# A minibinder against the putative acetyltransferase YdaF

The target is the putative ribosomal N-acetyltransferase YdaF from Clostridia: MNICIETERLILRKFNIDDAVKLQEICSEQYILKWMPDWGVSMEVRKEWLKALIDQYKSIDKENIRVCLAVTLKDNGRLIGMIAIQNKEEVNNEIELAYFITENLSNKGYITEASKAITIWALNNFQLDYIMAIIEPDNFQSQRVIEKCGFIKQGTKYVVNTGEEYEKSYYYYRLYNKC

The starting design is a 76-residue minibinder: ESLADRLEGYLRLARFLPRSAFLAMARRVIRRAPSDEELREAEEDLAFRGRRRFRELRRDVRRAIREVLAEREAER

Predicted complex (target, then binder):
């Protein structure tokens, strides 16, 4: 499956191994690690993970949805973040939208633009009933992003999220397919 | 960076891969370890790390280490 999603300002493309250095720089930012502390791994681990991710693009199907794409600027090709549509074991294996973006570009509407594009693509390409997101109650920036994408808050869930030790309260959002 | 530290790093990211792909990656790293002592130390160290998180996957990685050790013993 050849996956490339173009927006007004962005190209959402498959990762390649050359992305490792810039991805490591982004994943080392305290802005990113605040919400995803497990992403602070060595370059050696990052490269092996990236190789495994790249190998997975051949196996994407309706039973194994793990579409994890590089968010890049159209005009200069710069990697600025990552966006994914993926099974979320911690939430009844529902299909989750997840993303991050480098801090200095986090308030320019890029992630909203990317999120709208990938969700429309995924809903249609996999014929999903809905996509969900879970967001910390004190992460107001992400709440605004997901709401601008048309997600509707369904309530609160208690989840032991990836890399966490105890249950925490999360706002639970859904975006339903129009069909 | 110890082998256990590297394997713990992979465990932290394992949820973004199918289980079979993760285990294949882990086995590749394990097989590159230069000595049986390093493998035994890593297996023991992982047993003491993290009581709740990734428990089943950590158990799988430890089993993979033991399997590689057994393979090396059989080849001697």
């Amino acid at each position: 499956m050849n996956i490339c999603i173009e927006t007004e300002r962005l190209i959402l493309r498959k990762f390649n191994i050359d992305d490792a250095v810039k991805l490591q720089e982004i994943c080392s930012e305290q802005y990113i690690l605040k919400w995803m502390p497990d992403w602070g791994v060595s370059m050696e681990v990052r490269k092996e993970w990236l190789k495994a991710l790249i190998d997975q693009y051949k196996s994407i199907d309706k039973e194994n949805i793990r579409v994890c794409l590089a968010v890049t600027l159209k005009d200069n090709g710069r990697l600025i973040g990552m966006i994914a549509i993926q099974n979320k074991e911690e939430v009844n294996n529902e299909i989750e939208l997840a993303y991050f973006i480098t801090e200095n570009l986090s308030n320019k509407g890029y992630i909203t633009e990317a999120s709208k594009a990938i969700t429309i693509w995924a809903l249609n390409n996999f014929q999903l009933d809905y996509i969900m997101a879970i967001i910390e109650p004190d992460n107001f920036q992400s709440q605004r992003v997901i709401e601008k994408c048309g997600f509707i808050k369904q309530g609160t869930k208690y989840v032991v999220n990836t890399g966490e030790e105890y249950e925490k309260s999360y706002y639970y959002y859904r975006l339903y397919n129009k069909c | 960076e110890s082998l256990a530290d590297r394997l713990e790093g992979y465990l932290r990211l394992a949820r973004f891969l199918p289980r079979s792909a993760f285990l294949a990656m882990a086995r590749r790293v394990i097989r590159r370890a230069p000595s049986d002592e390093e493998l035994r130390e890593a297996e023991e160290d992982l047993a003491f790390r993290g009581r709740r998180r990734f428990r089943e996957l950590r158990r799988d990685v430890r089993r993979a280490i033991r399997e590689v050790l057994a393979e090396r013993e059989a080849e001697r």

The site centres on the target's Trp39, Val41, Val45 and Trp49, a nonpolar patch bordered by the acidic Asp38, Glu44 and Glu48. The binder lays its first helix across this patch, its second helix passes Glu48, and a later loop reaches the target's loop around Gly163. Nothing here is measured: every structure and every effect on binding comes from a model.

Replaced residues are always the binder's, and the partners they touch are the target's.

## The first helix and the loops

The first variant puts valine in place of Arg51, a loop residue with no lasting target contact. This binder is predicted to hold the target about as well as the starting design, which remains the running best. Valine finds no partner either, and the binder's Arg53 stops packing on Gly163, apparently at little cost.

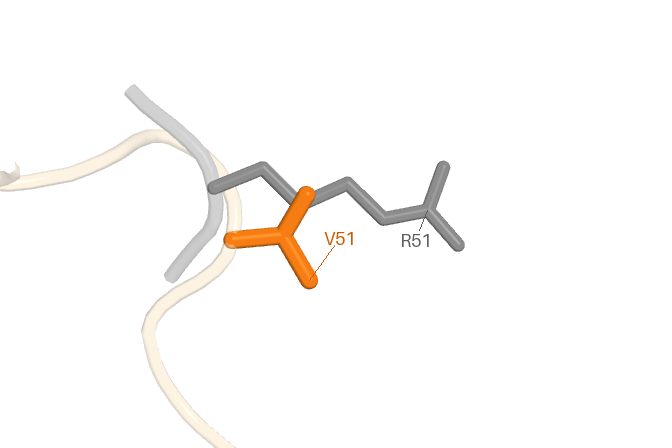
Valine in place of Arg51, with no target residue near enough to draw; in close-ups the old side chain is gray, the new one orange and target residues blue. Here and below, any dashes link polar atoms that lie close in one sampled model; the discussion ignores those that don't recur across predictions.

Next comes valine in place of Arg6, which packs on Glu44 and Val45 and forms a salt bridge with Glu44, together with tyrosine in place of Leu17, which rests on Trp49 and Ala52. The predicted change in binding is a decrease. The model cannot place this binder reliably, and either the missing charge pair or the bulkier ring could be responsible.

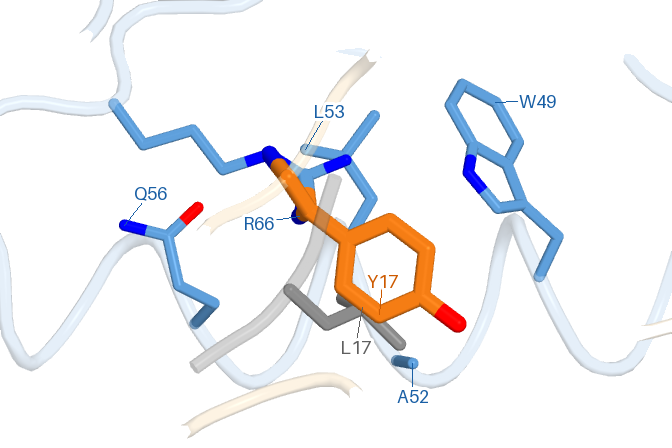
Tyrosine in place of Leu17, by the target's Trp49, Ala52 and Leu53.

Tyrosine in place of Phe16 alters a ring that lies against Trp39, Trp49 and Gln86. Taken on its own, it appears in the model to favor binding, and it enters the running best. The ring keeps both tryptophans and now touches Thr162 instead of Gln86. The hydroxyl probably suits the polar edge of this pocket while preserving the aromatic packing.

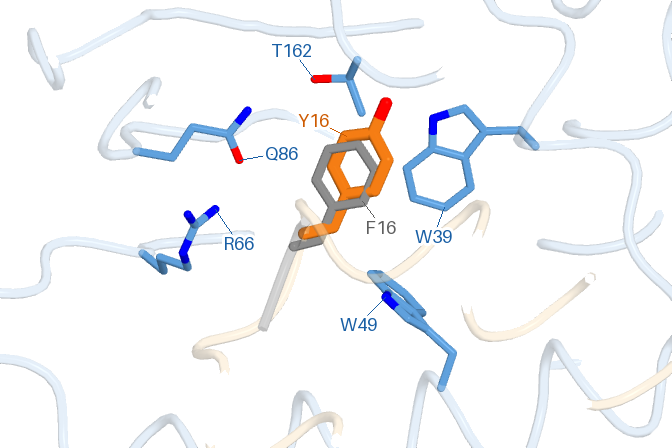
Tyrosine in place of Phe16, among the target's Trp39, Trp49, Gln86 and Thr162.

The following variant has arginine in place of that Tyr16 and isoleucine in place of Leu13, which packs on Trp39, Val41 and Trp49. It shows reduced predicted binding. Arg16 keeps the tryptophans and pairs with Asp38, but Ile13 misses Trp39, and the binder's Arg12 and Arg15 lose contacts. New salt bridges, including one from the binder's Arg51 to Glu165, seem not to make up for the disturbed fit.

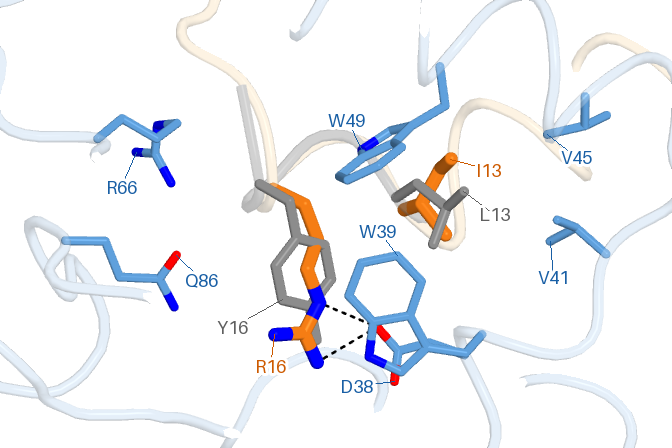
Arginine in place of Tyr16 and isoleucine in place of Leu13, near the target's Asp38, Trp39, Val41 and Trp49.

Lysine in place of Tyr10, which lies on Val45 and Glu48, comes with methionine in place of Leu13 on the tryptophan patch. It would seem that the pair leaves predicted affinity far lower. No dependable pose emerges. Two shaped side chains give way to flexible ones, which may loosen the helix's grip.

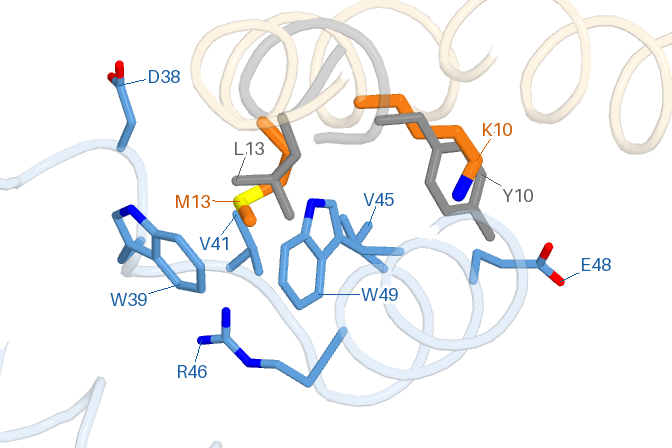
Lysine in place of Tyr10 and methionine in place of Leu13, by the target's Trp39, Val45, Glu48 and Trp49.

Glutamine in place of Leu13 and aspartate in place of Leu17 change both leucines touching Trp49, the latter now also reaching Ala52 and Leu53. This binder is expected to hold the target less well than the running best. Its placement is uncertain, but polar groups would plausibly give up water here and gain little in return.

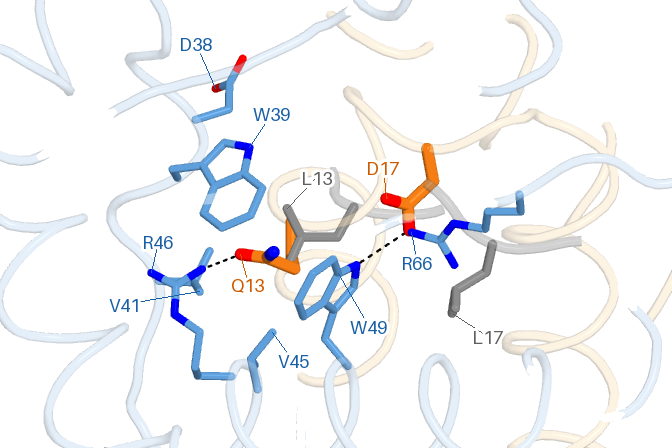
Glutamine in place of Leu13 and aspartate in place of Leu17, near the target's Trp39, Val41 and Trp49.

## Around the target's Asp38

In the running best, the binder's Arg12 packs on Asp38, forms a salt bridge with it, and hydrogen-bonds to the backbone of Pro37 and Gly40. With alanine in place of Arg12, the computed change in binding is a decrease. The pose is unresolved, though a methyl group could make none of those polar interactions.

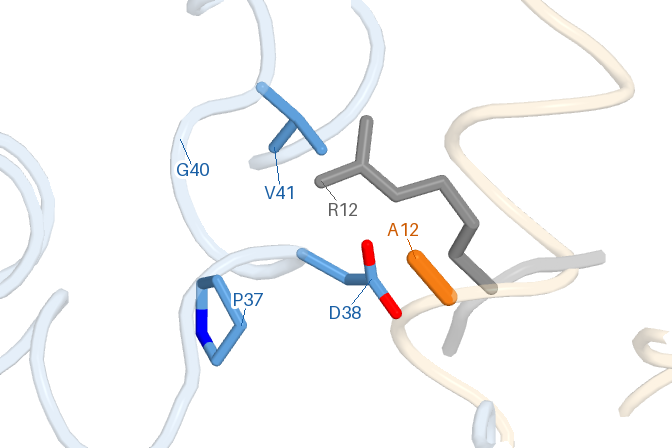
Alanine in place of Arg12, beside the target's Pro37, Asp38 and Gly40.

Valine in place of Arg12 puts a branched side chain at the same spot. By itself, it appears to disfavor modelled binding. Valine still packs on Asp38, but the polar bonds are gone, as is the salt bridge from the binder's Arg53 to Asp38. Packing alone seems insufficient here.

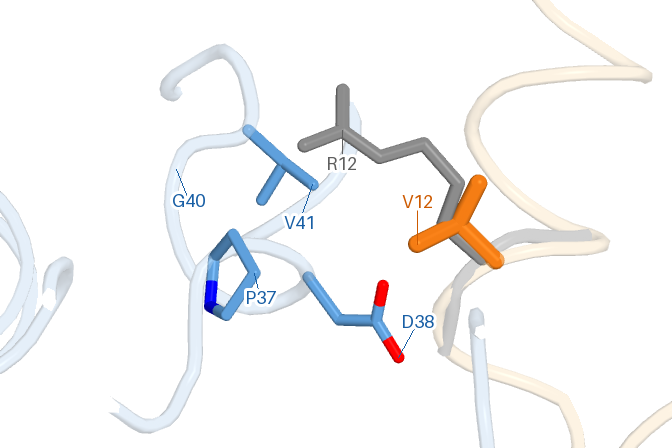
Valine in place of Arg12, beside the target's Pro37, Asp38 and Gly40.

Lysine in place of Leu13, on the tryptophan patch, is paired with tyrosine in place of Arg15, which touches Thr162, bonds through backbone with Arg66 and forms salt bridges with Glu89 and Glu90. The variant shows greatly reduced predicted binding. No trustworthy pose results; burying a charge and removing salt bridges are both plausible costs.

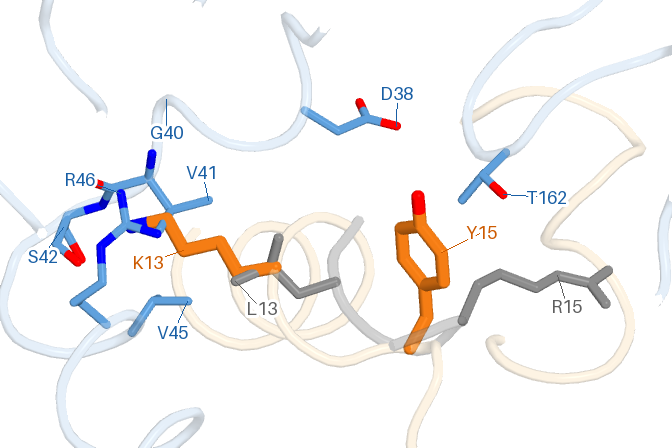
Lysine in place of Leu13 and tyrosine in place of Arg15, laid onto the earlier design's pose near the target's Asp38, Val41, Val45 and Thr162.

Asparagine in place of Arg12, the partner of Asp38, comes with tyrosine in place of Val29, which rests on Glu48 from the second helix. It would seem that these leave computed affinity much lower. The model settles on no arrangement. Asparagine lacks arginine's reach and charge, but the tyrosine may share the blame.

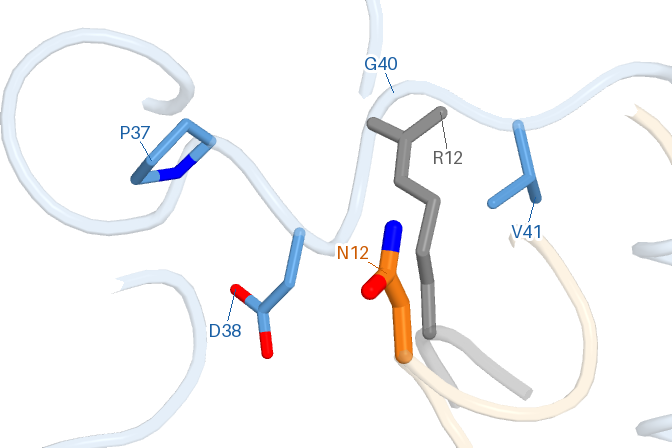
Asparagine in place of Arg12, beside the target's Pro37, Asp38 and Gly40.

## The loops and the polar rim

Serine in place of Pro18, which packs on Gln56 and Arg66, accompanies proline in place of Gly50, which has no regular partner. This binder is predicted to hold the target better than the running best, and both replacements are carried forward. Ser18 hydrogen-bonds to Gln56 through side chain and backbone, while Pro50 only grazes Glu165. The binder's Tyr16 also gains a backbone bond with Gln56, and its Arg15 a salt bridge with Glu96. Removing proline frees a backbone NH, a likely benefit, though stiffening the loop at position 50 could also help.

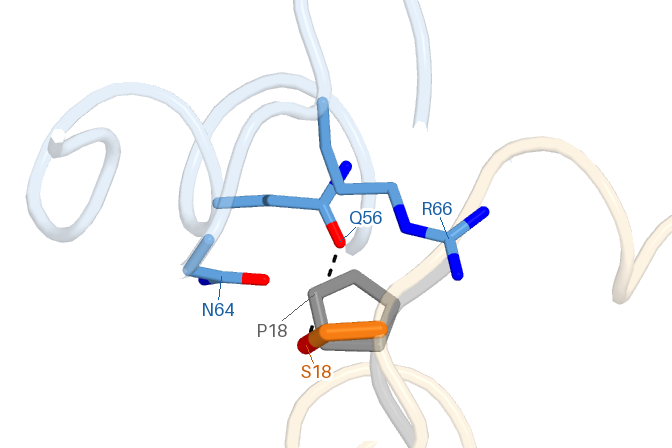
Serine in place of Pro18, by the target's Gln56, Asn64 and Arg66.

Tyrosine then goes in place of both Val29, on Glu48, and Arg51, which now brushes Gly163 and Glu165. The predicted change in binding is a decrease. Tyr29 loses touch with Glu48 and Tyr51 only skims Glu165, so the rings seem to add bulk without useful packing.

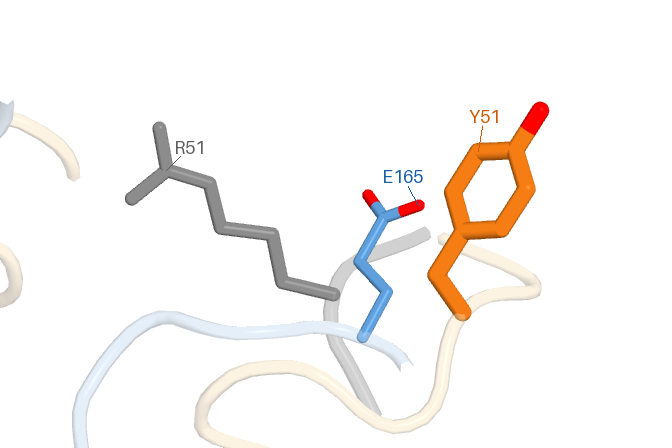
Tyrosine in place of Arg51 near the target's Glu165, with the old binder laid onto the new pose.

Alanine in place of Arg12 and glutamate in place of Arg32 change the salt-bridge partners of Asp38 and Glu48, respectively. Together they appear to disfavor binding in the model. Ala12 merely packs on Asp38, and Glu32 brings negative charge close to Glu48. Repulsion probably adds to the cost already seen for the alanine.

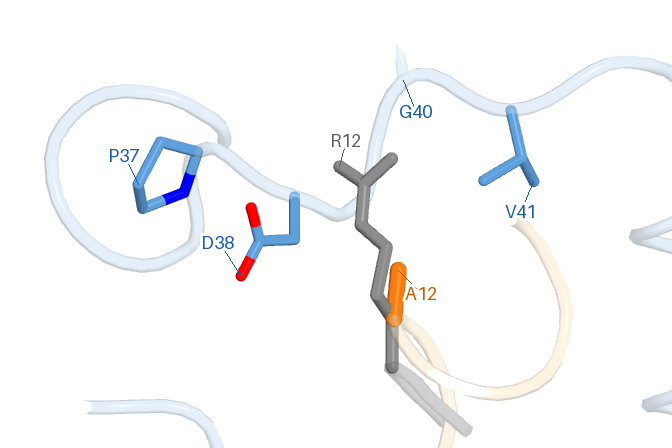
Alanine in place of Arg12, beside the target's Pro37, Asp38 and Gly40.

Histidine in place of Tyr10, on Val45 and Glu48, comes with valine in place of Arg51, at the fringe of Gly163 and Glu165. The variant shows greatly improved predicted binding and becomes the running best. His10 keeps the same partners and Val51 hardly reaches Glu165, so the contacts do not explain the gain. The valine was neutral in the starting design, which points toward histidine, but histidine is never tried alone.

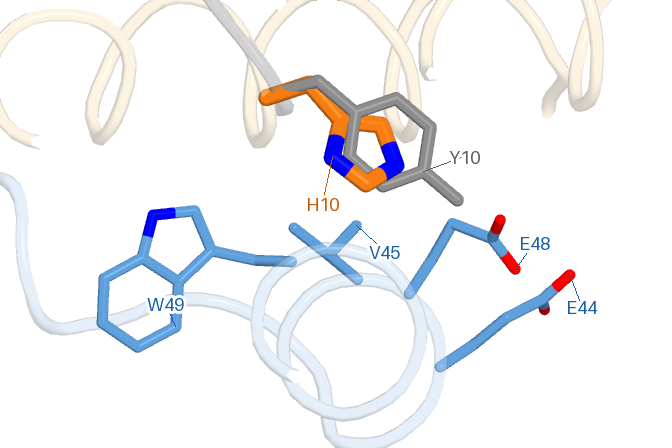
Histidine in place of Tyr10, by the target's Glu44, Val45, Glu48 and Trp49.

## Along the first helix

Proline in place of Leu13, on Trp39, Val41 and Trp49, is combined with alanine in place of Arg53, which pairs with Asp38 and bonds to the backbone of Gly163. It would seem that these leave predicted affinity far lower. Pro13 packs on Val41 and Val45 instead of the tryptophans, Ala53 keeps only packing contacts, and the binder's Glu1 and Arg6 lose contacts too. Proline may distort the helix, compounding the lost polar bonds.

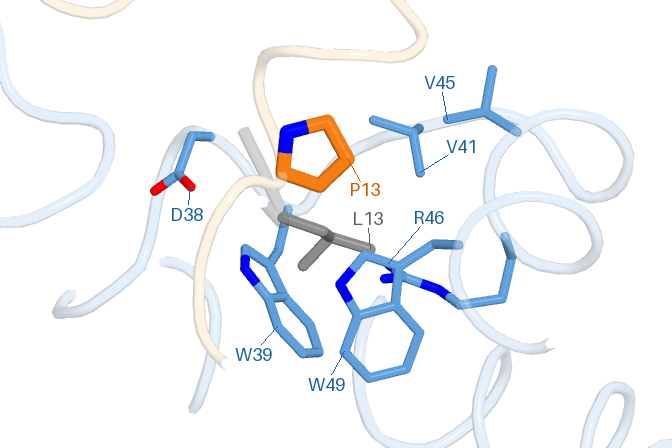
Proline in place of Leu13, near the target's Trp39, Val41, Val45 and Trp49.

Phenylalanine in place of Leu11 changes a helix position with no consistent target contact. This binder is expected to hold the target about as well as the running best, and is not carried forward. The ring also stays clear of the target, which probably explains the indifference.

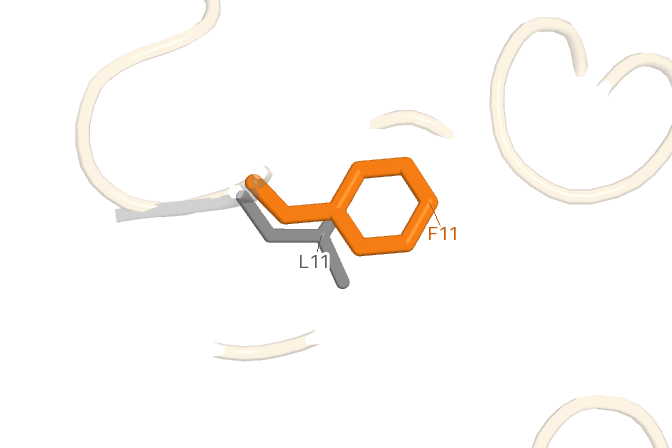
Phenylalanine in place of Leu11, with no target residue near enough to draw.

Tyrosine in place of Glu1, which hydrogen-bonds to Ser42 and lies near Glu44, is paired with methionine in place of Tyr16, which now hydrogen-bonds to Trp39 and packs on Trp39, Trp49, Met82 and Gln86. The computed change in binding is a decrease. Tyr1 finds no stable partner; Met16 keeps the tryptophans and reaches Cys68 and Ala84, but loses the hydrogen bond to Trp39. Either lost bond could matter.

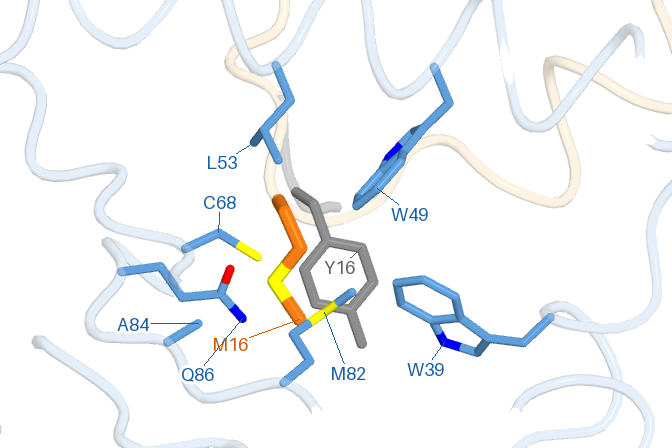
Methionine in place of Tyr16, among the target's Trp39, Trp49, Cys68 and Ala84.

## What the target wants

The best design overall carries His10, Tyr16, Ser18, Pro50 and Val51, and is predicted to bind far better than the start, in a confidently modelled pose: ESLADRLEGHLRLARYLSRSAFLAMARRVIRRAPSDEELREAEEDLAFRPVRRFRELRRDVRRAIREVLAEREAER

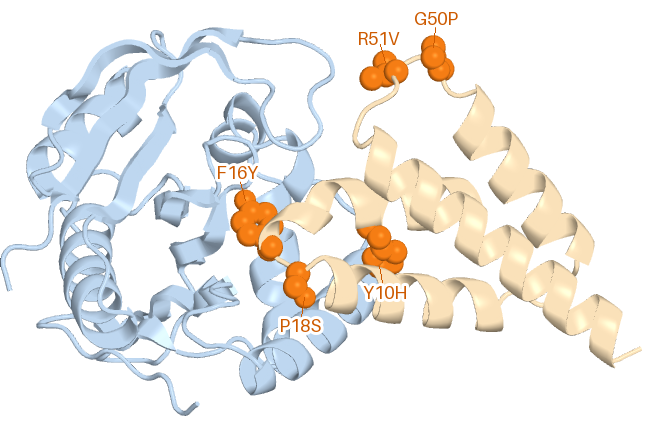
The final complex, with the target pale blue, the binder pale orange and side chains that differ from the start as orange spheres.

The predictions favor a nonpolar core on the target's Trp39 and Trp49, made by the binder's Leu13, Leu17 and Tyr16, whose ring also offers a hydrogen bond. Every variant altering either leucine loses ground, though each carries a second replacement.

Around that core, the predictions favor arginines facing the target's acids: the binder's Arg12 and Arg53 at Asp38, Arg6 at Glu44, and Arg28 and Arg32 at Glu48. Arg12 has the most direct support. They also favor histidine at binder position 10, against Val45 and Glu48, and serine at 18, bonding to Gln56, although neither is isolated. Binder positions 11 and 51 tolerate the single replacements tried.

The predictions argue against polar or charged side chains on the tryptophan patch, proline within the first helix, a shorter residue at binder position 12, tyrosine at 29, and negative charge facing the target's Glu48.